Biochemist: The target is calmodulin from Blastocystis hominis: MQPEPKDLSQEEINFLKDIFFVFDKGRDGDISCTEIKNLLAKFGFEHSLRDIDDMIREKDLDQDGRINFNEFYRIISRDTSSLERMMEAKQIFDLCDTNSDGKIDRGELKAYFQKIGIPLSEKEIDDMISVADGNRNGFVEFEEFVKLFQ

The starting minibinder is: SPKEKKIDDIEKRFDEAMKNIKDEEKLGKALVQLLKETVDLKEEMDEDEDPALMKRVQMLFYSVFIAILRLFKRLRERNR

Computed backbone of the complex, before any changes:
Amino acid sequence: MQPEPKDLSQEEINFLKDIFFVFDKGRDGDISCTEIKNLLAKFGFEHSLRDIDDMIREKDLDQDGRINFNEFYRIISRDTSSLERMMEAKQIFDLCDTNSDGKIDRGELKAYFQKIGIPLSEKEIDDMISVADGNRNGFVEFEEFVKLFQ
Amino acid sequence: SPKEKKIDDIEKRFDEAMKNIKDEEKLGKALVQLLKETVDLKEEMDEDEDPALMKRVQMLFYSVFIAILRLFKRLRERNR
């Protein structure tokens, strides 16, 4: 019946194709893994992309580091909600990270939660920081931030 | 600056599209166009660009892409 990904209507396929062509700069029907990684790194996702790298490598049948639409579709549609949550977390993280150093300190974390009406106790903040990378330094990096809110 | 005006334009059109476009197919096309413009603008920016403008473009990319993912989820739910 379908050479296309299952469970997608033609409307959904067309929408994903439109998105694919934003990233297919060569217009050759394939996206370079390097182009995707470089683009996502420019938007600050470099450290969060290891699982995506593994999925892209798993799907690269010709081993030249390019993916076609069907592979792109499977990456996006398999975990759309997880991608949405990661993008939301990144947006929030960057708002918290007012000095843009890639880390959130104790004060930035506390101020953000007070601002959104969910004030955390000092112990709750301490617990978050102690779980995150750099617990001796009192900082939270994006990778740890995402895990705390998923 | 010319890049700041491009950012202002994209932000305004994004807000207007989300408020005003009710047809999901038309909204999807508008969001994809805004995504393309945001990506192209970021690629034109180098490390010497004003950090505040770079952050605005990043926030814009997140907002547009989140809207796209939410629309895709709605289309899947509707078509099941």

Structural biologist: All the structures and binding effects we discuss are predicted, not measured.

Biochemist: The first trial is p.Arg76Leu, in the binder's helix 3. Is binding increased, decreased or unchanged?

Structural biologist: Arg76 rests against target Leu8 and Glu12 and hydrogen-bonds to the backbone of Ser77. Predicted binding is sharply decreased, so the starting design remains the template. No reliable bound arrangement emerges, perhaps because leucine lacks arginine's reach and polar tip.

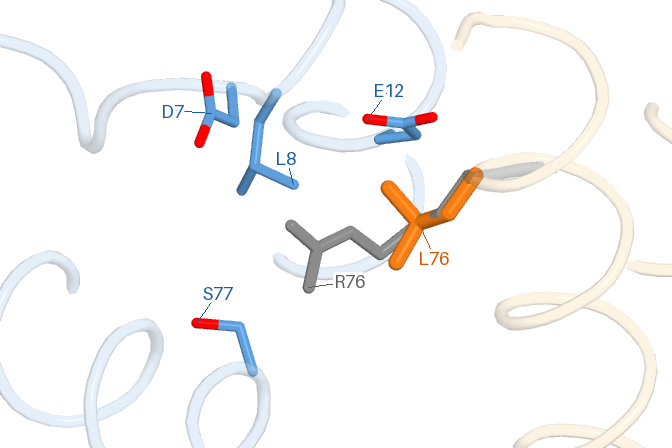
p.Arg76Leu overlaid on the template's pose, with the old side chain gray, the new one orange, and target Leu8, Glu12 and Ser77 blue. Each close-up shows one of several predicted models, with close polar atoms joined by dashes; the text follows the consensus of the predictions, so the two can differ.

Biochemist: Could you help me understand how p.Met59Ile + p.Leu69Ile, both in helix 3, affects recognition?

Structural biologist: Met59 touches target Gln91, Asp94 and Leu95; Leu69 touches target Thr80, Leu83 and Glu84. Predicted recognition suffers, and the template stays. The isoleucines lose packing against target Asp94 and Thr80. Branching near the backbone may fit less well, but neither mutation can be blamed alone.

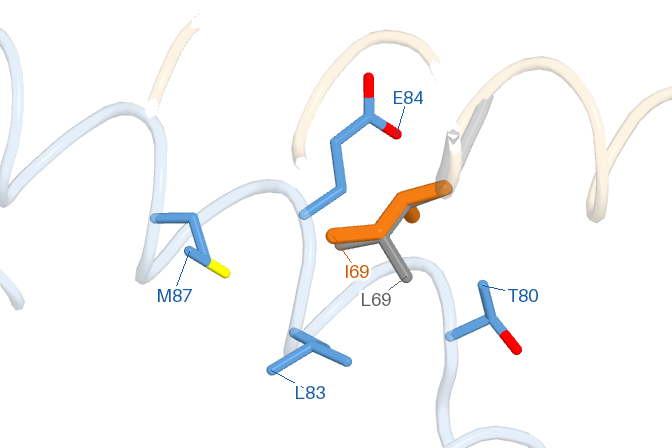
p.Leu69Ile beside target Thr80, Leu83, Glu84 and Met87.

Biochemist: Is binding gained or reduced with p.Leu75Met, near the end of helix 3?

Structural biologist: Leu75 contacts only target Phe15. Binding is predicted to gain, and this becomes the template. Met75 keeps that contact and adds target Glu11 and Glu12, probably because its longer, flexible chain can lie along the target helix.

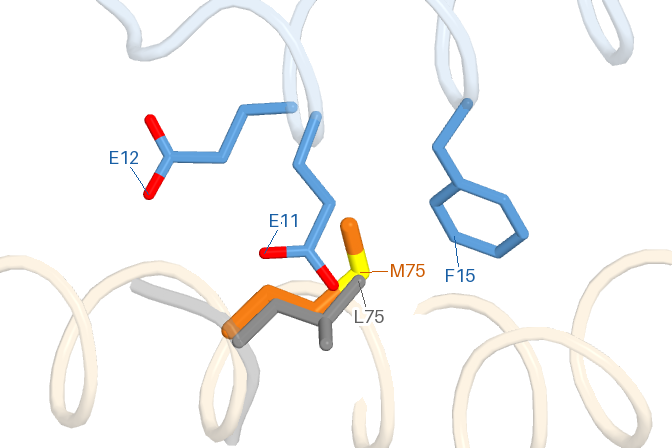
p.Leu75Met beside target Glu11, Glu12 and Phe15.

Biochemist: How would you classify p.Tyr62Thr, in helix 3?

Structural biologist: Tyr62 lies against target Phe45, Lys90, Gln91 and Asp94, hydrogen-bonding to Asp94 and the Phe43 backbone. Predicted binding is increased, so the mutation joins the template. Thr62 touches just target Met87 and Gln91, while binder Phe61 trades target Met87 for Leu40. Removing the bulky ring may let its neighbours settle better.

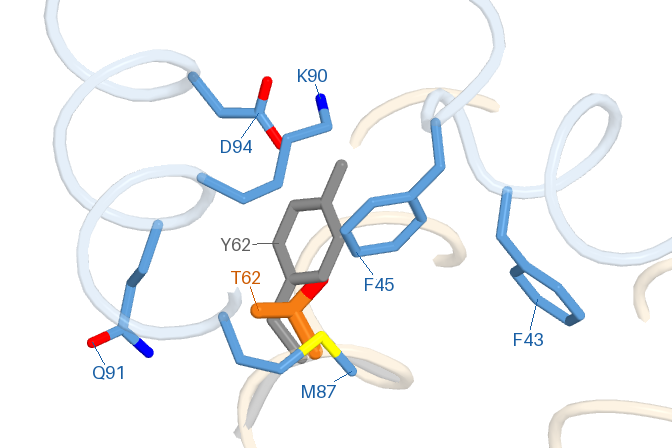
p.Tyr62Thr among target Phe43, Phe45, Met87, Lys90, Gln91 and Asp94.

Biochemist: What does p.Phe61Leu, next door, do to recognition?

Structural biologist: Phe61 nestles among target Leu40, Phe43 and Phe45. Modelled recognition suffers, so Phe61 stays. Leucine contacts only target Lys42, suggesting it cannot fill that hydrophobic patch as the ring does.

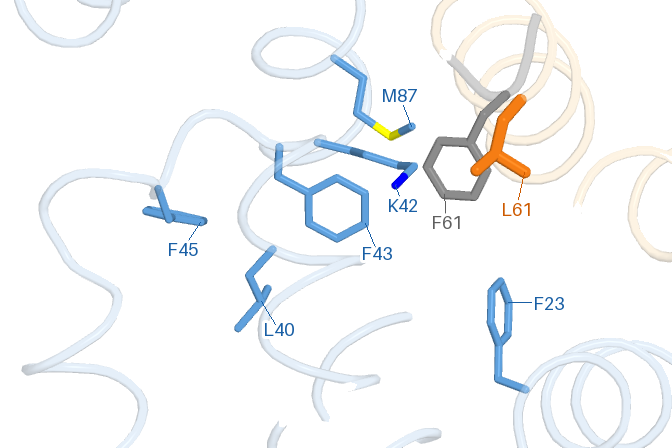
p.Phe61Leu among target Leu40, Lys42, Phe43 and Phe45.

Biochemist: And is binding gained or reduced with p.Phe61Tyr?

Structural biologist: This adds a hydroxyl to the ring in that same patch. Predicted binding is reduced, and the template stands. Tyr61 meets target Phe23 instead of the former partners, possibly because burying a hydroxyl among them is costly.

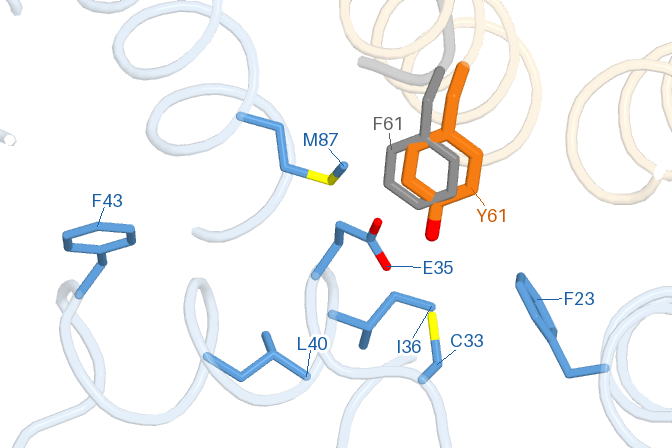
p.Phe61Tyr among target Phe23, Leu40 and Phe43.

Biochemist: Does p.Phe65Asn + p.Leu69Gln, midway along helix 3, leave binding increased, decreased or unchanged?

Structural biologist: Phe65 contacts target Phe23 and Met87, and Leu69 covers target Thr80, Leu83 and Glu84. Computed binding is greatly decreased, and the pair is dropped. The binder has no dependable placement. Polar amides probably suit this largely greasy surface poorly, though their effects cannot be separated.

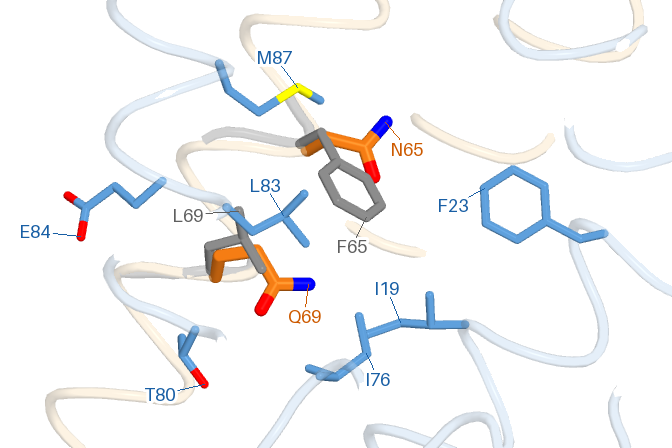
p.Phe65Asn + p.Leu69Gln overlaid on the template's pose, near target Phe23, Thr80, Leu83 and Met87.

Biochemist: I wonder how p.Thr38Phe, in helix 2, affects recognition.

Structural biologist: Thr38 only grazes target Phe43. Predicted recognition looks essentially the same, so threonine stays. The new ring packs against target Phe43, but binder Phe65 loses target Phe23, which may offset the gain.

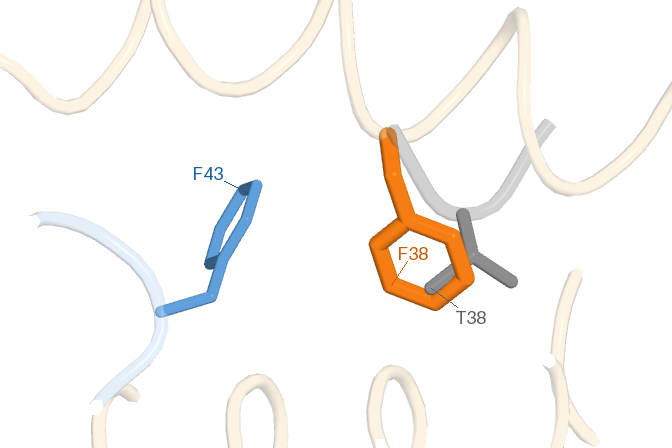
p.Thr38Phe beside target Phe43.

Biochemist: Is binding gained or reduced with p.Phe65Arg?

Structural biologist: Phe65 sits against target Phe23 and Met87. Expected binding is greatly reduced, and the template is kept. No trustworthy complex emerges, plausibly because these nonpolar partners cannot compensate for burying a charge.

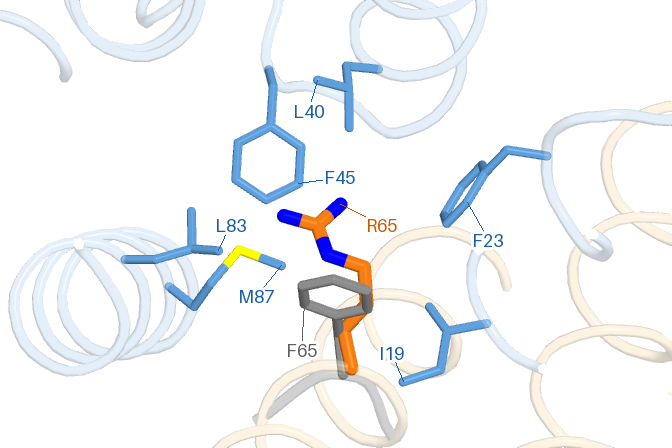
p.Phe65Arg overlaid on the template's pose, near target Phe23 and Met87.

Biochemist: Classify the effect of p.Lys42Leu, in helix 2.

Structural biologist: Binder Lys42 leans on the target's own Lys42 and Phe43. Predicted binding is about unchanged, so the mutation is left out. Leucine retains target Phe43, suggesting that a hydrocarbon chain serves here without the charge.

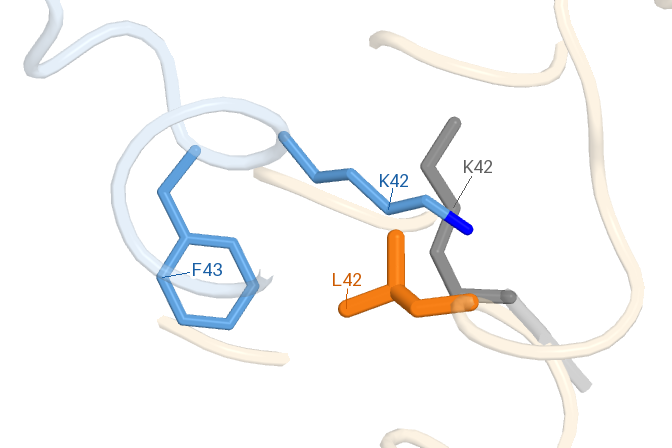
p.Lys42Leu beside target Lys42 and Phe43.

Biochemist: How does recognition respond to p.Met75Tyr?

Structural biologist: Met75 lies along target Glu11, Glu12 and Phe15. Recognition is predicted to suffer, so methionine stays. Tyrosine has the same partners, but binder Arg76 loses its packing against target Glu12. A rigid ring may disturb its neighbour where a flexible chain fits.

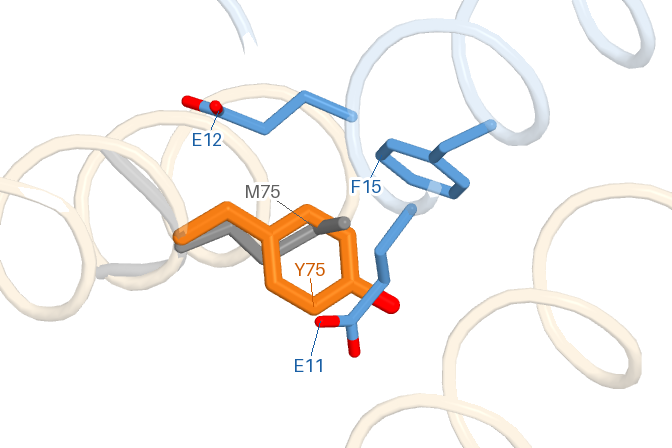
p.Met75Tyr beside target Glu11, Glu12 and Phe15.

Biochemist: Is binding gained or reduced with p.Lys42Ile + p.Phe65Met?

Structural biologist: Binder Lys42 touches target Lys42 and Phe43, and Phe65 touches target Phe23 and Met87. The prediction is a gain, and both mutations enter the template. Ile42 keeps its partners, and both it and binder Met45 gain backbone hydrogen bonds with target Lys42. Met65 retains only target Met87. The two nonpolar replacements may seat the helices better, but neither earns the credit alone.

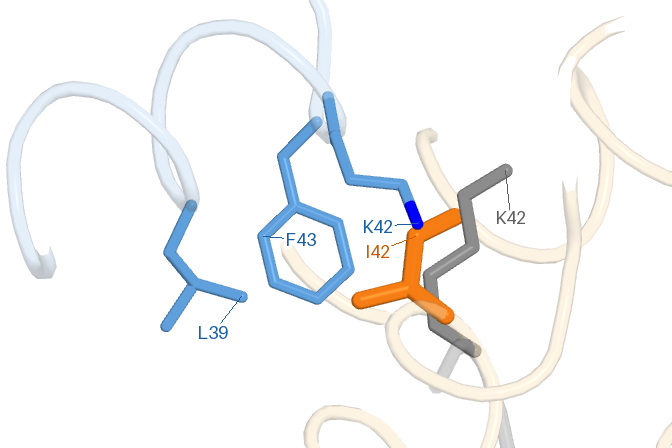
p.Lys42Ile beside target Leu39, Lys42 and Phe43.

Biochemist: Is binding increased, decreased or unchanged with p.Ile42Gly + p.Asp46Pro?

Structural biologist: Ile42 contacts target Lys42 and Phe43, while Asp46, in the following loop, has no lasting target contact. Modelled binding is essentially unchanged, and the template stays. Gly42 loses the packing but keeps the backbone hydrogen bond, and Pro46 also finds no steady partner. The side chain at 42 thus seems dispensable, at least alongside this proline.

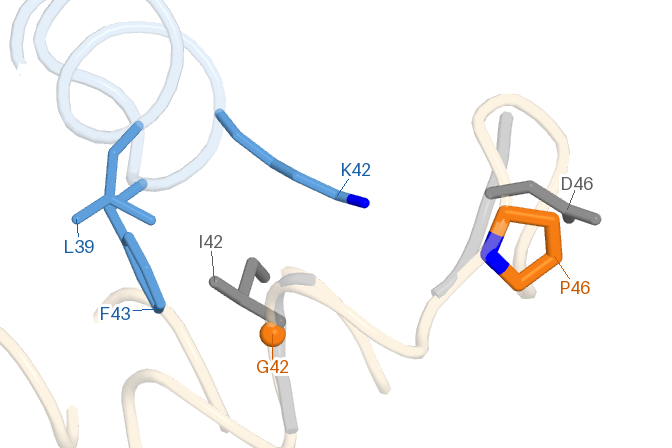
p.Ile42Gly + p.Asp46Pro with target Leu39, Lys42 and Phe43.

Biochemist: Help me understand what p.Leu71Phe, in helix 3, means for recognition.

Structural biologist: Leu71 rests on target Phe15. Predicted recognition is much the same, so leucine remains. Phe71 meets that same residue, so its extra bulk apparently adds little.

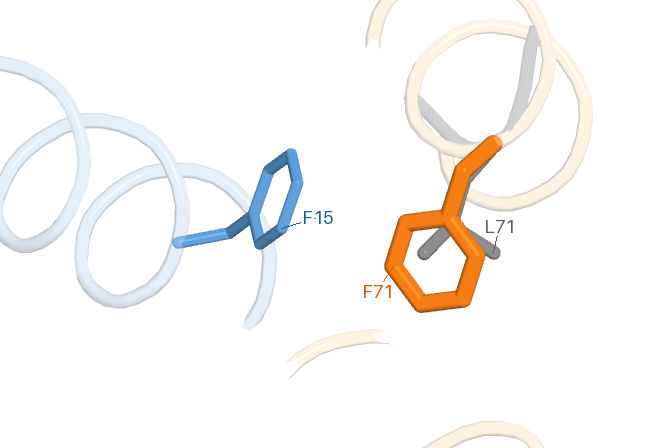
p.Leu71Phe beside target Phe15.

Biochemist: Does p.Met59Ile + p.Asn79Thr bring a gain or a reduction?

Structural biologist: Met59 now touches target Asp94 and Leu95, while Asn79, at the tip of helix 3, hydrogen-bonds to target Ser9, Glu11 and Glu12. Predicted binding hardly moves, and the template holds. Ile59 adds target Gln91, whereas Thr79 still touches target Ser9 but hydrogen-bonds only to Glu12. The changes may cancel, or each may matter little.

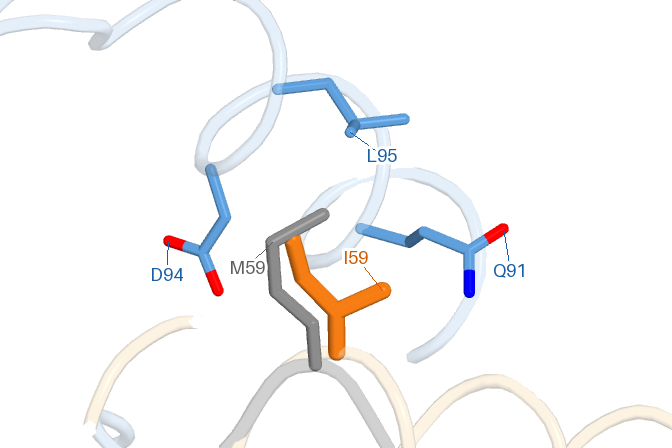
p.Met59Ile beside target Gln91, Asp94 and Leu95.

Biochemist: How would you classify p.Phe61Glu?

Structural biologist: Phe61 occupies the patch formed by target Leu40, Phe43 and Phe45. Computed binding is steeply decreased, so phenylalanine stays. Glu61 still touches target Phe43 and forms a salt bridge with target Lys42, but binder Thr38 and Val39 lose packing. An ion pair apparently cannot replace the buried ring.

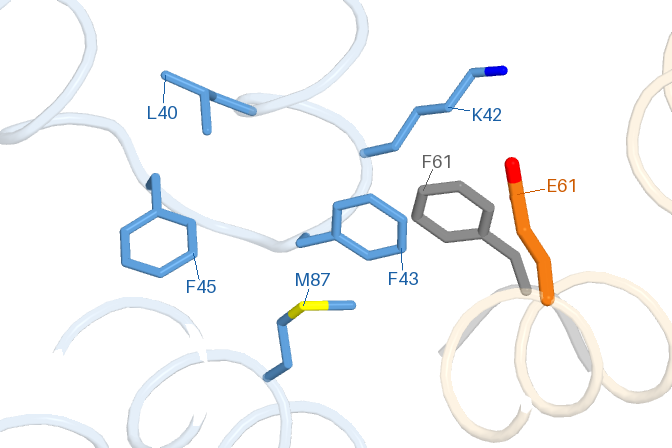
p.Phe61Glu among target Leu40, Lys42, Phe43 and Phe45.

Biochemist: What happens to recognition with p.Val57Phe, early in helix 3?

Structural biologist: Val57 scarcely reaches target Phe43. Recognition looks about the same in the prediction, and valine is kept. Phe57 does pack against target Phe43, but binder Val39 loses that contact, so one may simply replace the other.

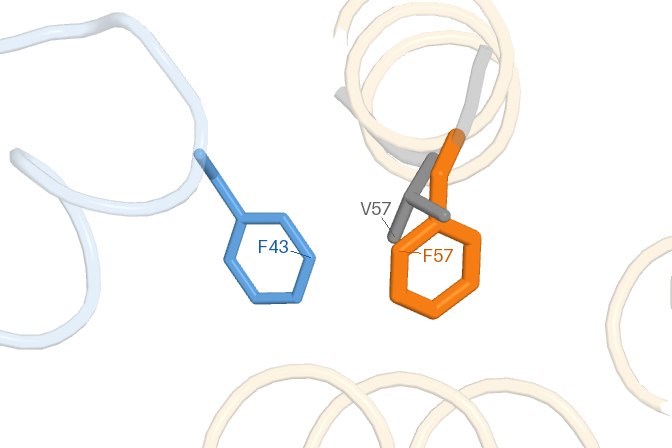
p.Val57Phe beside target Phe43.

Biochemist: Is binding gained or reduced with p.Lys29His, in helix 2?

Structural biologist: Lys29 forms a salt bridge with target Asp18. Neither a gain nor a reduction is predicted, and the template stays. Histidine only brushes that aspartate, suggesting the bridge contributes little.

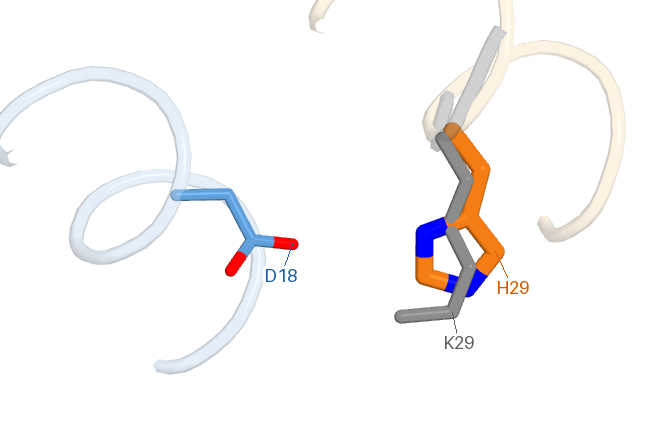
p.Lys29His beside target Asp18.

Biochemist: Which design comes out best overall?

Structural biologist: The template carrying p.Lys42Ile + p.Tyr62Thr + p.Phe65Met + p.Leu75Met. Its interface is modelled with confidence, and it is predicted to bind far better than the start. Its sequence is: SPKEKKIDDIEKRFDEAMKNIKDEEKLGKALVQLLKETVDLIEEMDEDEDPALMKRVQMLFTSVMIAILRLFKRMRERNR

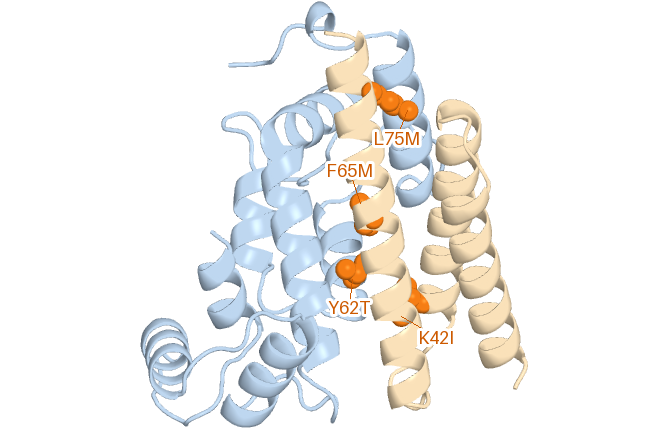
The whole final complex, with the target pale blue, the binder pale orange and side chains that differ from the start as orange spheres.

Biochemist: So what does this target want from a binder?

Structural biologist: The predictions favor a well-fitted nonpolar face on helix 3, supported by helix 2. At binder position 61 they prefer phenylalanine, against target Leu40, Phe43 and Phe45, to smaller, hydroxylated or charged alternatives. They favor compact threonine over tyrosine at 62, flexible methionine at 75 beside target Phe15, and arginine at 76, reaching target Glu12 and Ser77. They also favor keeping binder positions 65 and 69 hydrophobic, as methionine and leucine against target Met87 and Leu83, although 69 is never changed alone.

Binder positions 29 and 42 appear tolerant, and extra rings at 38, 57 or 71 bring no clear predicted benefit. Above all, the predictions argue against a charge at 61 or 65, polar residues at 65 and 69 together, and trading Arg76 for leucine.